Side-chain swaps in a minibinder against acetylglutamate kinase

The target is acetylglutamate kinase from Staphylococcaceae: MNYIVIKIGGSTLTELHETTIDDIAQLKQQDLHPIIIHGGGPFINQALEQQGVDSLFEDGLRVTTDEVMSITSQILIGKVNPQLVSKMNDENIQSIGLNGIDAKLFDVEPLNEKYGYVGEPININTAVIDHLTEEYIPVIASIGRHKTSRHLYNINADTLAYKIAQTLNAPIYLLSDIPGVMIDNKVKATLNSEHIKNYIEQEQIYGGMIPKVQDAISAIEYGCQKVVIAAGNEAHVVERIRTGKGIGTTIVL

The starting binder has 67 residues: DIARLNRAERRARYNREEAALVAEQFAKRRAIKASPGLSGAEKKDRLRRLRDRYARIFYTLGGIFGY

The predicted pose of the binder on its target:
């Protein structure tokens, strides 16, 4: 099957261009199989603030305590996911909301005990994906279950999207609030691993973009077809990526 | 607090917090490079660990802002 993994950042969900959903619907008519992954950071933070839950940090990572995990799961599974599915279904799409628990879509391995209930996805159930994508567009929240403890774990949404894309040998479109990887205030159309290494050494790729581009290279090395980073608020961003019409940054080996 | 910010305000706050962390990382990077008592291999290993630590910090920051 010709899969396309589309990751939508939490801040982008409410500002997604209306044509993006139309473009996703058109992929099905072209015998392509979109899979939507989303996070929900701003929504989770709002709920934590409203409930007076303070954050602890270890080695720069937020510790996901029982209380943080309870709120995280309520927001991602109970609010963000259904709202996105409902919005997509307004556009005459048959989308279905899932997480790692549903039909054993994936398991989670803990990242490290000191970070609490934060983990990485393993054992992607491609048979479930194959069956669902025949009729539906899966919309997957970044939560799963650790098999042995049976506890819920939060997963970085980019990490989940990469894992699914590499398992399916699919391209991934990372839709966020930026137009791509910026060098000297210009979007670079294409970057390979040597470019990325050099730009990091030259400090032209820095901050939050470093883990994003390094993980993209790793995902491609393990089977992802390519990674595209683009702004989710651009008109027809999905169609323009698919047809090669000069948008975003494409990362290859 | 972040949820109450509009798009431009949220990006500006993220950029300020990111810039502070980048400055911190670069200062530590310079200190490792300038260490007279470390071998080249030791410097390479410490620079790698610094990079990995800050990658986790930037992932957390991005996640908080939904980026």
């Amino acid at each position: 099957m010709n899969y396309i993994v589309i990751k939508i950042g939490g801040s982008t969900l409410t500002e997604l261009h209306e044509t993006t959903i139309d473009d996703i619907a058109q992929l099905k008519q072209q015998d392509l199989h979109p899979i939507i992954i989303h996070g929900g950071g701003p929504f989770i933070n709002q709920a934590l603030e409203q409930q007076g839950v303070d954050s602890l940090f270890e080695d720069g990572l937020r510790v996901t305590t029982d209380e943080v995990m309870s709120i995280t799961s309520q927001i991602l599974i109970g609010k963000v996911n259904p709202q996105l599915v409902s919005k997509m279904n307004d556009e005459n799409i048959q989308s279905i909301g899932l997480n790692g628990i549903d039909a054993k879509l994936f398991d989670v391995e803990p990242l490290n005990e000191k970070y609490g209930y934060v983990g990485e996805p393993i054992n992607i159930n491609t048979a479930v994906i194959d069956h669902l994508t025949e009729e539906y567009i899966p919309v997957i929240a970044s939560i799963g279950r650790h098999k042995t403890s049976r506890h819920l774990y939060n997963i970085n949404a980019d990490t989940l999207a990469y894992k699914i894309a590499q398992t399916l040998n699919a391209p991934i479109y990372l839709l966020s609030d930026i137009p791509g990887v910026m060098i000297d205030n210009k979007v670079k159309a294409t970057l390979n691993s040597e470019h990325i290494k050099n730009y990091i050494e030259q400090e032209q790729i820095y901050g939050g973009m470093i883990p994003k581009v390094q993980d993209a290279i790793s995902a491609i090395e393990y089977g992802c077809q390519k990674v595209v980073i683009a702004a989710g608020n651009e008109a027809h961003v999905v169609e323009r990526i698919r047809t090669g019409k000069g948008i975003g940054t494409t990362i290859v080996l | 607090d972040i949820a109450r910010l509009n798009r431009a305000e949220r990006r500006a706050r993220y950029n300020r917090e990111e810039a502070a962390l980048v400055a911190e990382q670069f200062a530590k990077r310079r200190a490792i490079k300038a260490s007279p008592g470390l071998s080249g291999a030791e410097k390479k290993d410490r620079l790698r660990r610094l990079r990995d630590r800050y990658a986790r910090i930037f992932y957390t920051l991005g996640g908080i802002f939904g980026y």

The site spans target S11 and E15, a helix around N45, loops bearing F57 and D177, and a stretch from I200 to D215 that mixes acidic residues, nonpolar residues and glycines. The binder meets it with two helices. Every structure and outcome here comes from computation, with nothing measured.

Swaps always name binder residues. Each candidate is built on and compared with the reference, the best design so far, and its swaps carry forward only if it becomes the new reference.

The first candidate, G66Q, replaces a loop glycine whose backbone hydrogen-bonds to target G10 and S11. It is predicted to be harmful. Glutamine reaches target G41, P42 and N45, but the G10 bond disappears and the binder shifts. Glycine probably lets the backbones approach more closely.

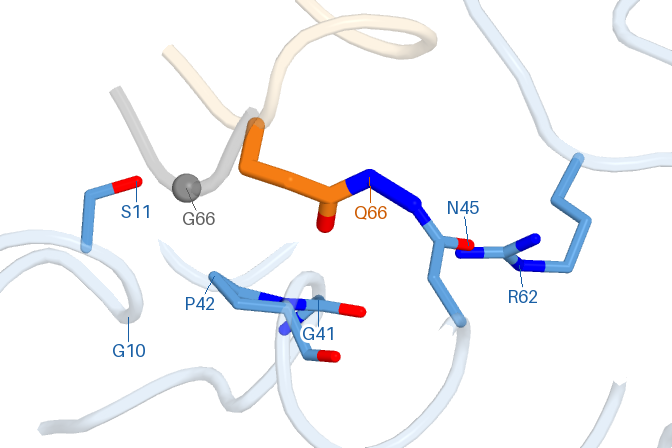
G66Q, with the old side chain gray, the new one orange, and target residues including G10, S11 and N45 blue. Here and below, any dashes link polar atoms that lie close in one sampled model; the text counts only contacts that most of the models share.

R51L changes a second-helix arginine that only grazes target Q214. It scores far above the starting design and becomes the reference. Leucine rests against target I200 and I210, while binder V22 and R29 gain contacts with target Y206 and E201, respectively. The two isoleucines likely suit a nonpolar partner better than a charged one.

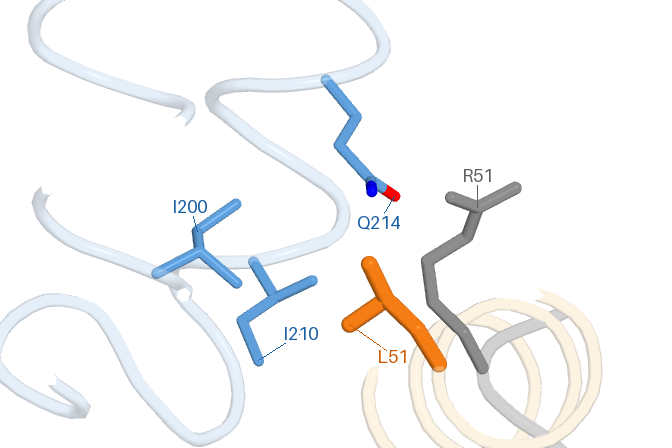
R51L beside target I200, I210 and Q214.

A55G and F58L alter an alanine lying lightly against target I210, P211 and Q214 and a phenylalanine covering target G207, G208 and P211. The pair is computed to be strongly unfavorable. No reliable placement emerges, so there are no new contacts to interpret.

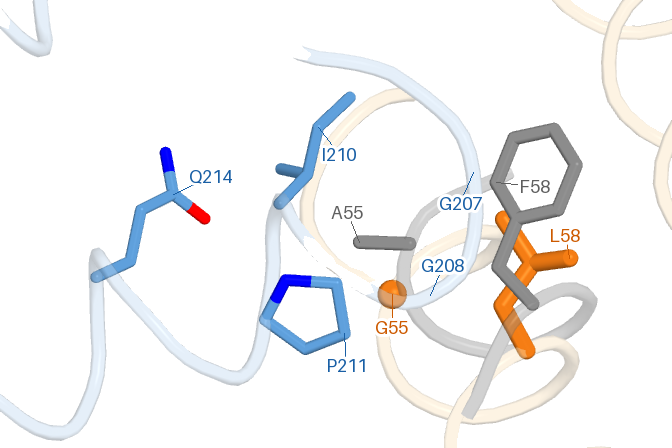
A55G and F58L with target G207, G208, I210, P211 and Q214.

F26L replaces a ring resting on target E203, and R56K an arginine brushing target D59 and G60. Predicted affinity is much lower. Leucine still meets E203 and lysine touches D59, but binder E18 and F58 lose their packing against target G207 and P211. That loosening may matter, though neither swap can be singled out.

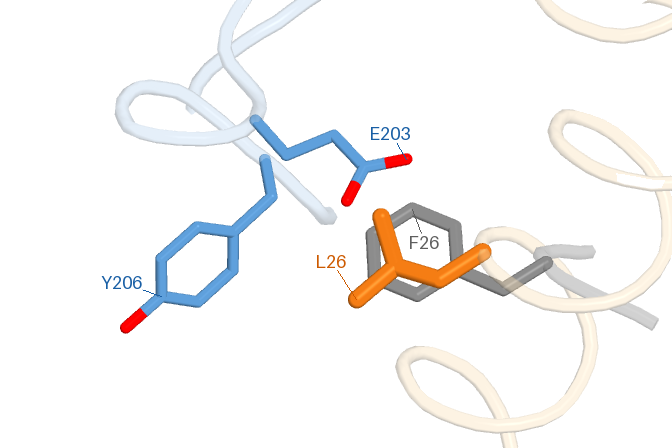
F26L near target E203 and Y206.

Next come R7H, at a salt bridge to target E15, and I64F, at a residue that touches target F57 and bonds to target N45 through its backbone. Together they are predicted to be harmless, and the reference stays. Histidine touches E15 without the bridge, and phenylalanine keeps the backbone bond while meeting target N45 and R62. Both positions appear tolerant.

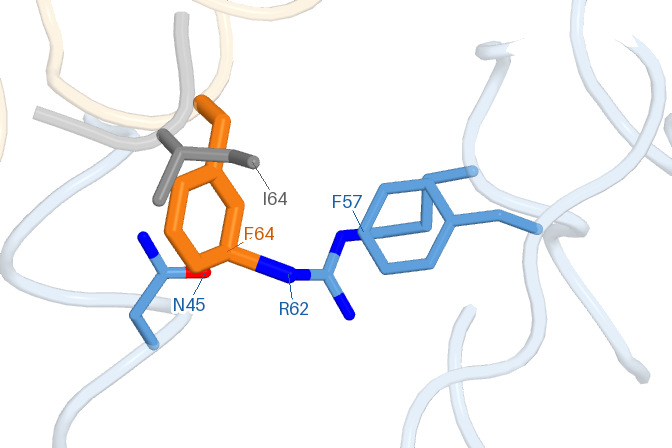
I64F among target N45, F57 and R62.

R7Y changes the same bridging arginine, while A55G trims the alanine near target P211. This candidate scores below the reference. Tyrosine keeps contact with target E15, and glycine hardly reaches P211. Since the bridge seemed dispensable before, suspicion falls on glycine, which tends to destabilize helices, though tyrosine may contribute.

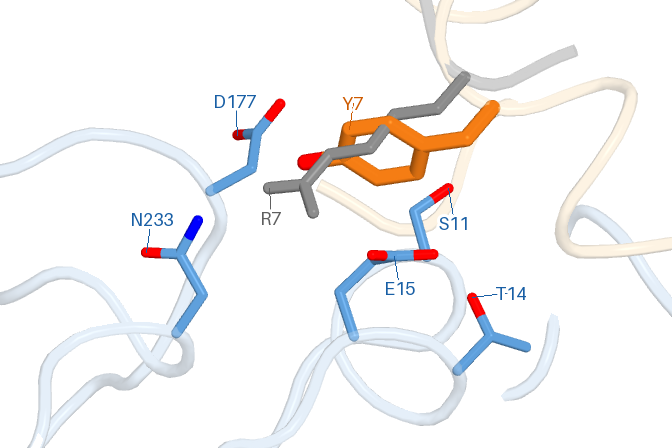
R7Y with target residues including S11, E15 and D177.

R7P again replaces the partner of target E15, and Y59R replaces a tyrosine that hydrogen-bonds to target N156 and T159 and touches P211. The pair is expected to enhance affinity and becomes the reference. Proline touches E15, while arginine stays against N156 and P211 and forms a salt bridge with target D215. That charge pairing is a plausible cause, but neither swap is tested alone.

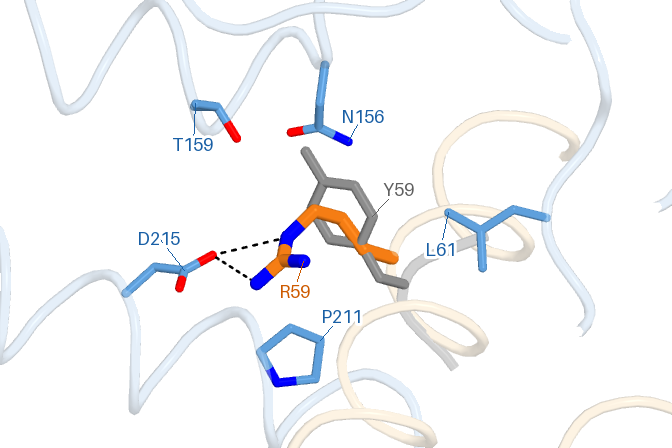
Y59R beside target N156, T159, P211 and D215.

I64R changes an isoleucine now lying against target F57 and R62. Predicted affinity is about the same, and the swap is set aside. The backbone bond to target N45 survives, which may explain why a positive charge near R62 is tolerated.

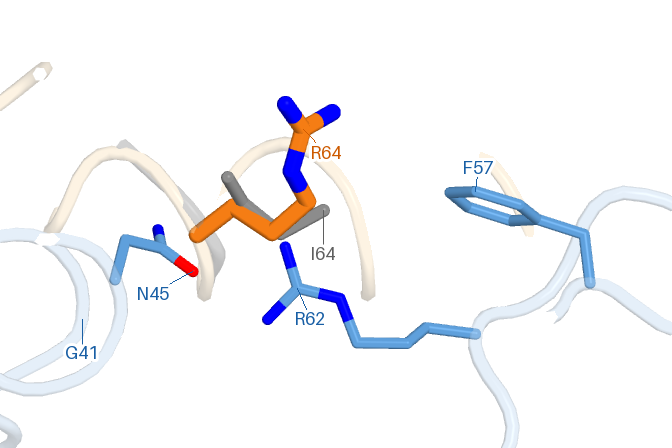
I64R with target G41, N45, F57 and R62.

A3K alters an alanine touching target P42 and Q46, and R59E reverses the charge paired with target D215. The candidate is computed to be unfavorable. Lysine retains the Q46 contact, while glutamate puts one acid beside another. Repulsion in place of a salt bridge is the likely cost, although A3K may share in it.

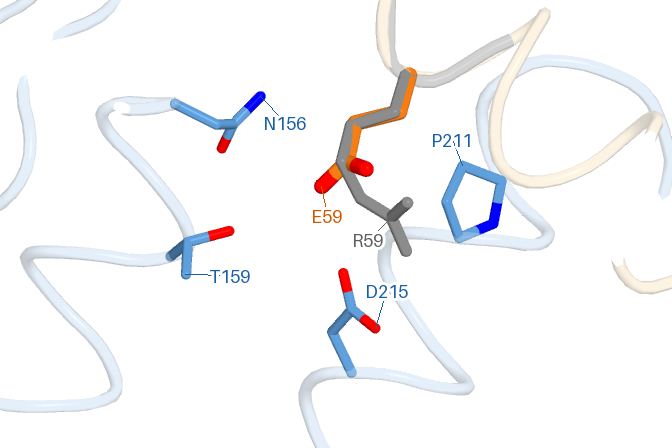
R59E near target N156, T159, P211 and D215.

D1E lengthens a residue whose backbone bonds to target E49, and F58L replaces the ring over target G207, G208 and P211. The pair is expected to reduce affinity. Glutamate keeps its bond but brings its charge near E49, and leucine reaches the same three residues as the ring. Either repulsion or a poorer fit against the glycines could be responsible.

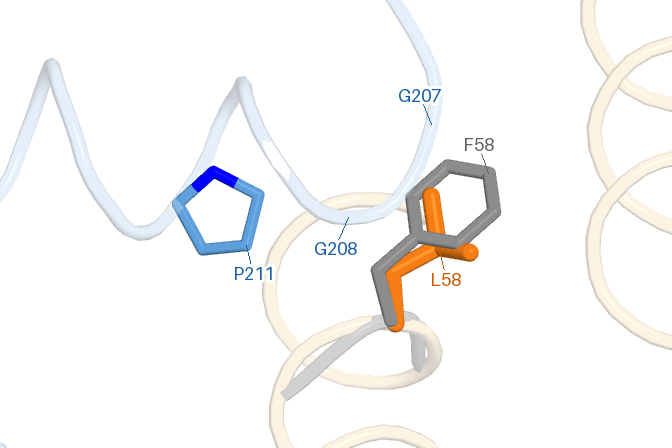
F58L against target G207, G208 and P211.

T60V replaces a threonine touching target L61. It scores level with the reference and is not kept. The similarly shaped valine makes the same contact, suggesting that the hydroxyl adds little in this design.

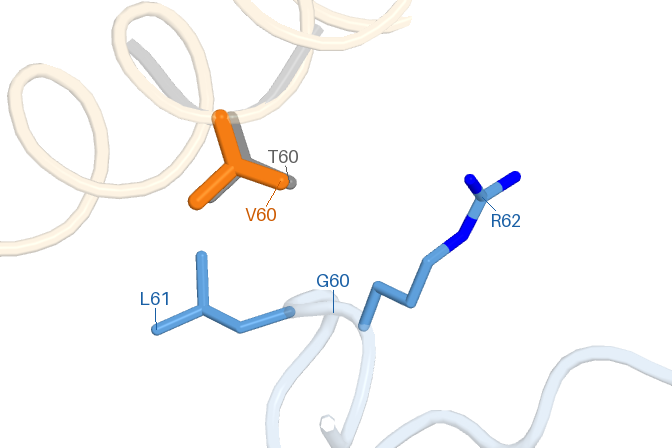
T60V beside target G60, L61 and R62.

G62L adds a side chain where the binder has no stable contact, and I64R again changes the isoleucine against target F57 and R62. The pair is predicted to be helpful and becomes the reference. Leucine settles against target G208 and K212, while arginine touches F57 and keeps the bond to target N45. Because I64R alone made no clear difference, leucine probably supplies the gain, through added packing or a steadier helix.

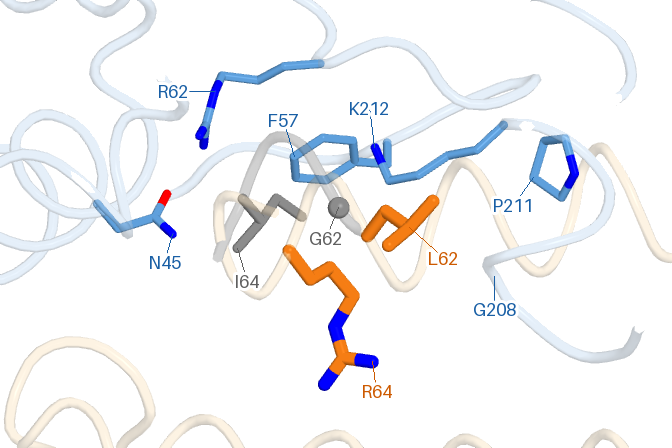
G62L and I64R with target residues including N45, F57, G208 and K212.

P7I replaces the proline on target E15, and K33G removes a lysine that forms a salt bridge with target E201. This candidate scores far below the reference. The binder shifts, isoleucine reaches target E15, D177 and N233, and glycine makes no lasting contact. Binder R11 also loses its bridge to D177, and binder R29 its bond to E201. Since position 7 has accepted other residues, K33G is the likelier cause, though it is not isolated.

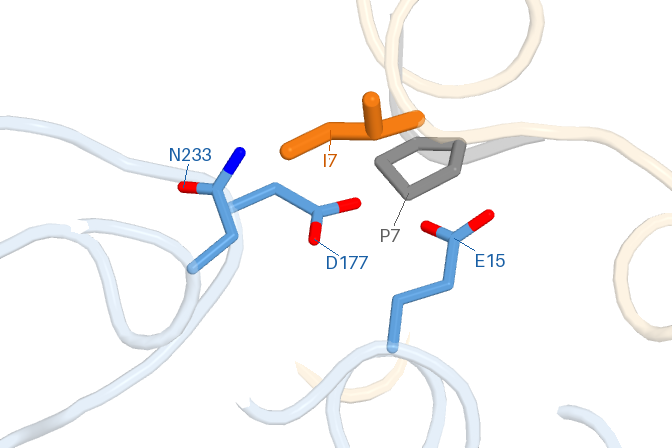
P7I near target E15, D177 and N233, with the old binder laid onto the new pose.

D1H changes an aspartate near the like-charged target E49, and F58R replaces the ring on target G207, G208 and P211. The pair is predicted to be very harmful. The binder adopts a different placement, with histidine making no stable contact and arginine meeting target T126 and T167. A flexible, charged side chain probably fits the glycine and proline surface poorly.

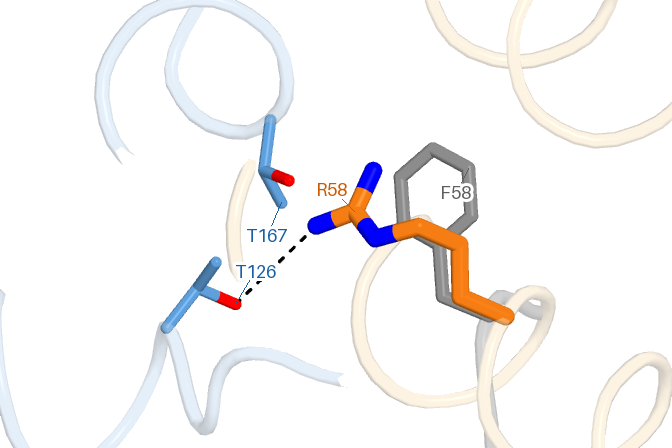
F58R with target T126 and T167, the old binder overlaid on the new pose.

F26Y adds a hydroxyl to the ring against target E203. It is computed to be neutral, so the reference stands. Tyrosine holds the same contact, consistent with the ring being the useful part.

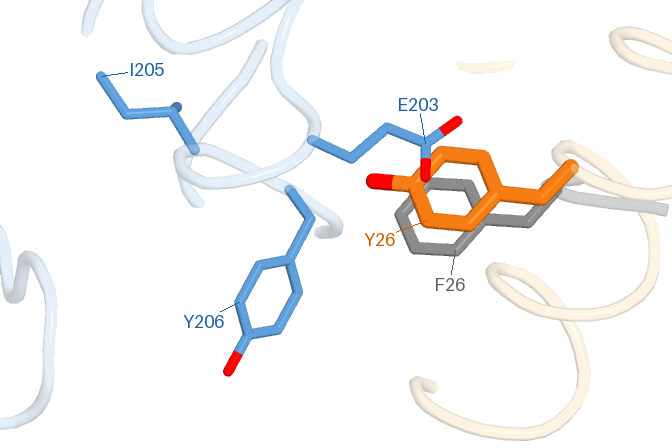
F26Y beside target E203, I205 and Y206.

R64E reverses the charge of the residue touching target F57 and bonding to target N45. Predicted affinity hardly moves, and arginine stays. Glutamate keeps the F57 contact but loses the backbone bond, so neither that bond nor a particular charge seems essential.

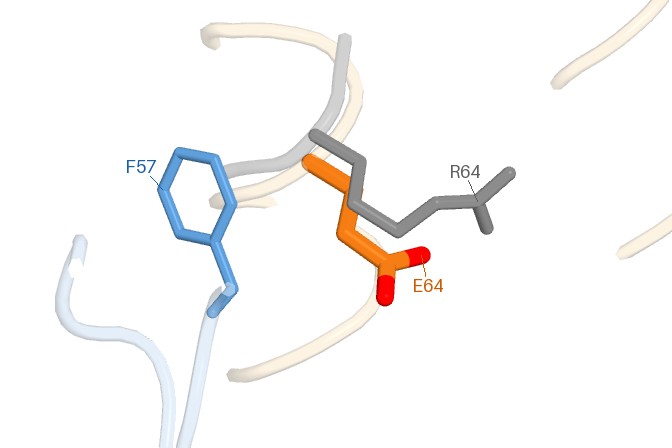
R64E next to target F57.

F58Y modifies the ring over target G207, G208 and P211. It is predicted to be harmless but is not carried forward. Tyrosine preserves all three contacts. Glycines leave the target's backbone exposed, and either flat ring can presumably lie closely against it.

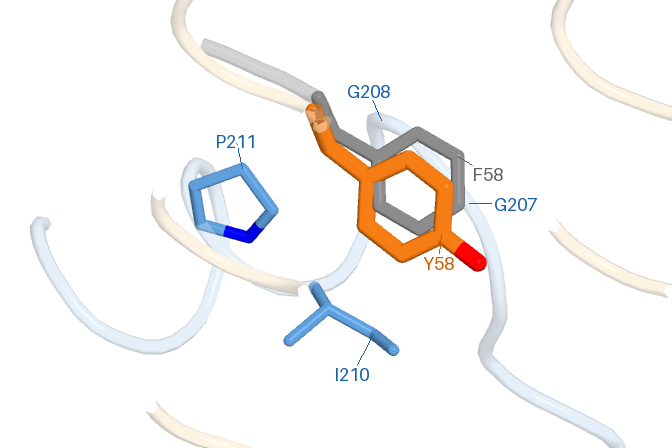
F58Y with target G207, G208, I210 and P211.

R30S shortens an arginine that only skims target E203. It scores about even with the reference, which is retained. Serine makes no consistent contact, and there was probably little to lose.

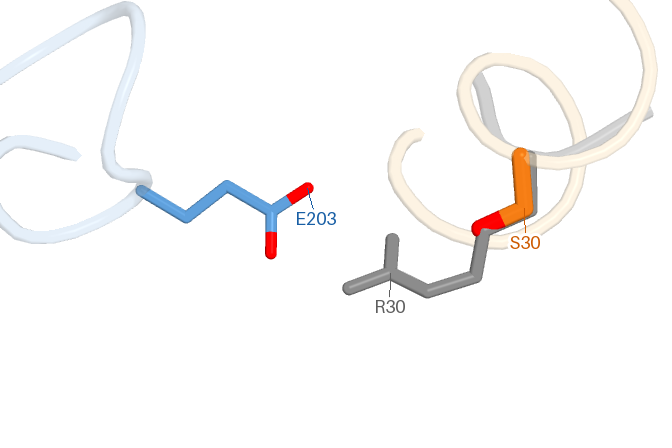
R30S near target E203.

The best design overall carries R7P, R51L, Y59R, G62L and I64R. Its interface is modelled with confidence, and its predicted affinity is far higher than that of the start.

Its sequence is: DIARLNPAERRARYNREEAALVAEQFAKRRAIKASPGLSGAEKKDRLRRLLDRYARIFRTLLGRFGY

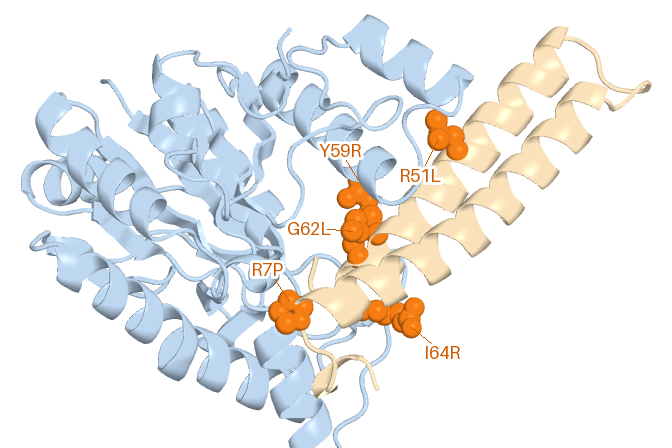
The final complex, with the target pale blue, the binder pale orange, and side chains that differ from the start as orange spheres.

Against this target, the predictions favor a second helix that matches the stretch from I200 to D215. The clearest preference is for a nonpolar residue such as leucine at binder position 51, against target I200 and I210. Evidence drawn mostly from paired swaps adds an aromatic ring at 58 over target G207, G208 and P211, a positive charge at 59 facing target D215, and leucine at 62 against target G208 and K212.

Elsewhere in the binder, the predictions favor keeping glycine at 66 and, less certainly, a ring at 26 against target E203 and lysine at 33 opposite target E201. Binder positions 7, 30, 60 and 64 allow some variation. The changes to avoid, as modelled, are glycine at helical positions 33 and 55, an acid at 59, a nonaromatic residue at 58, and added bulk at 66.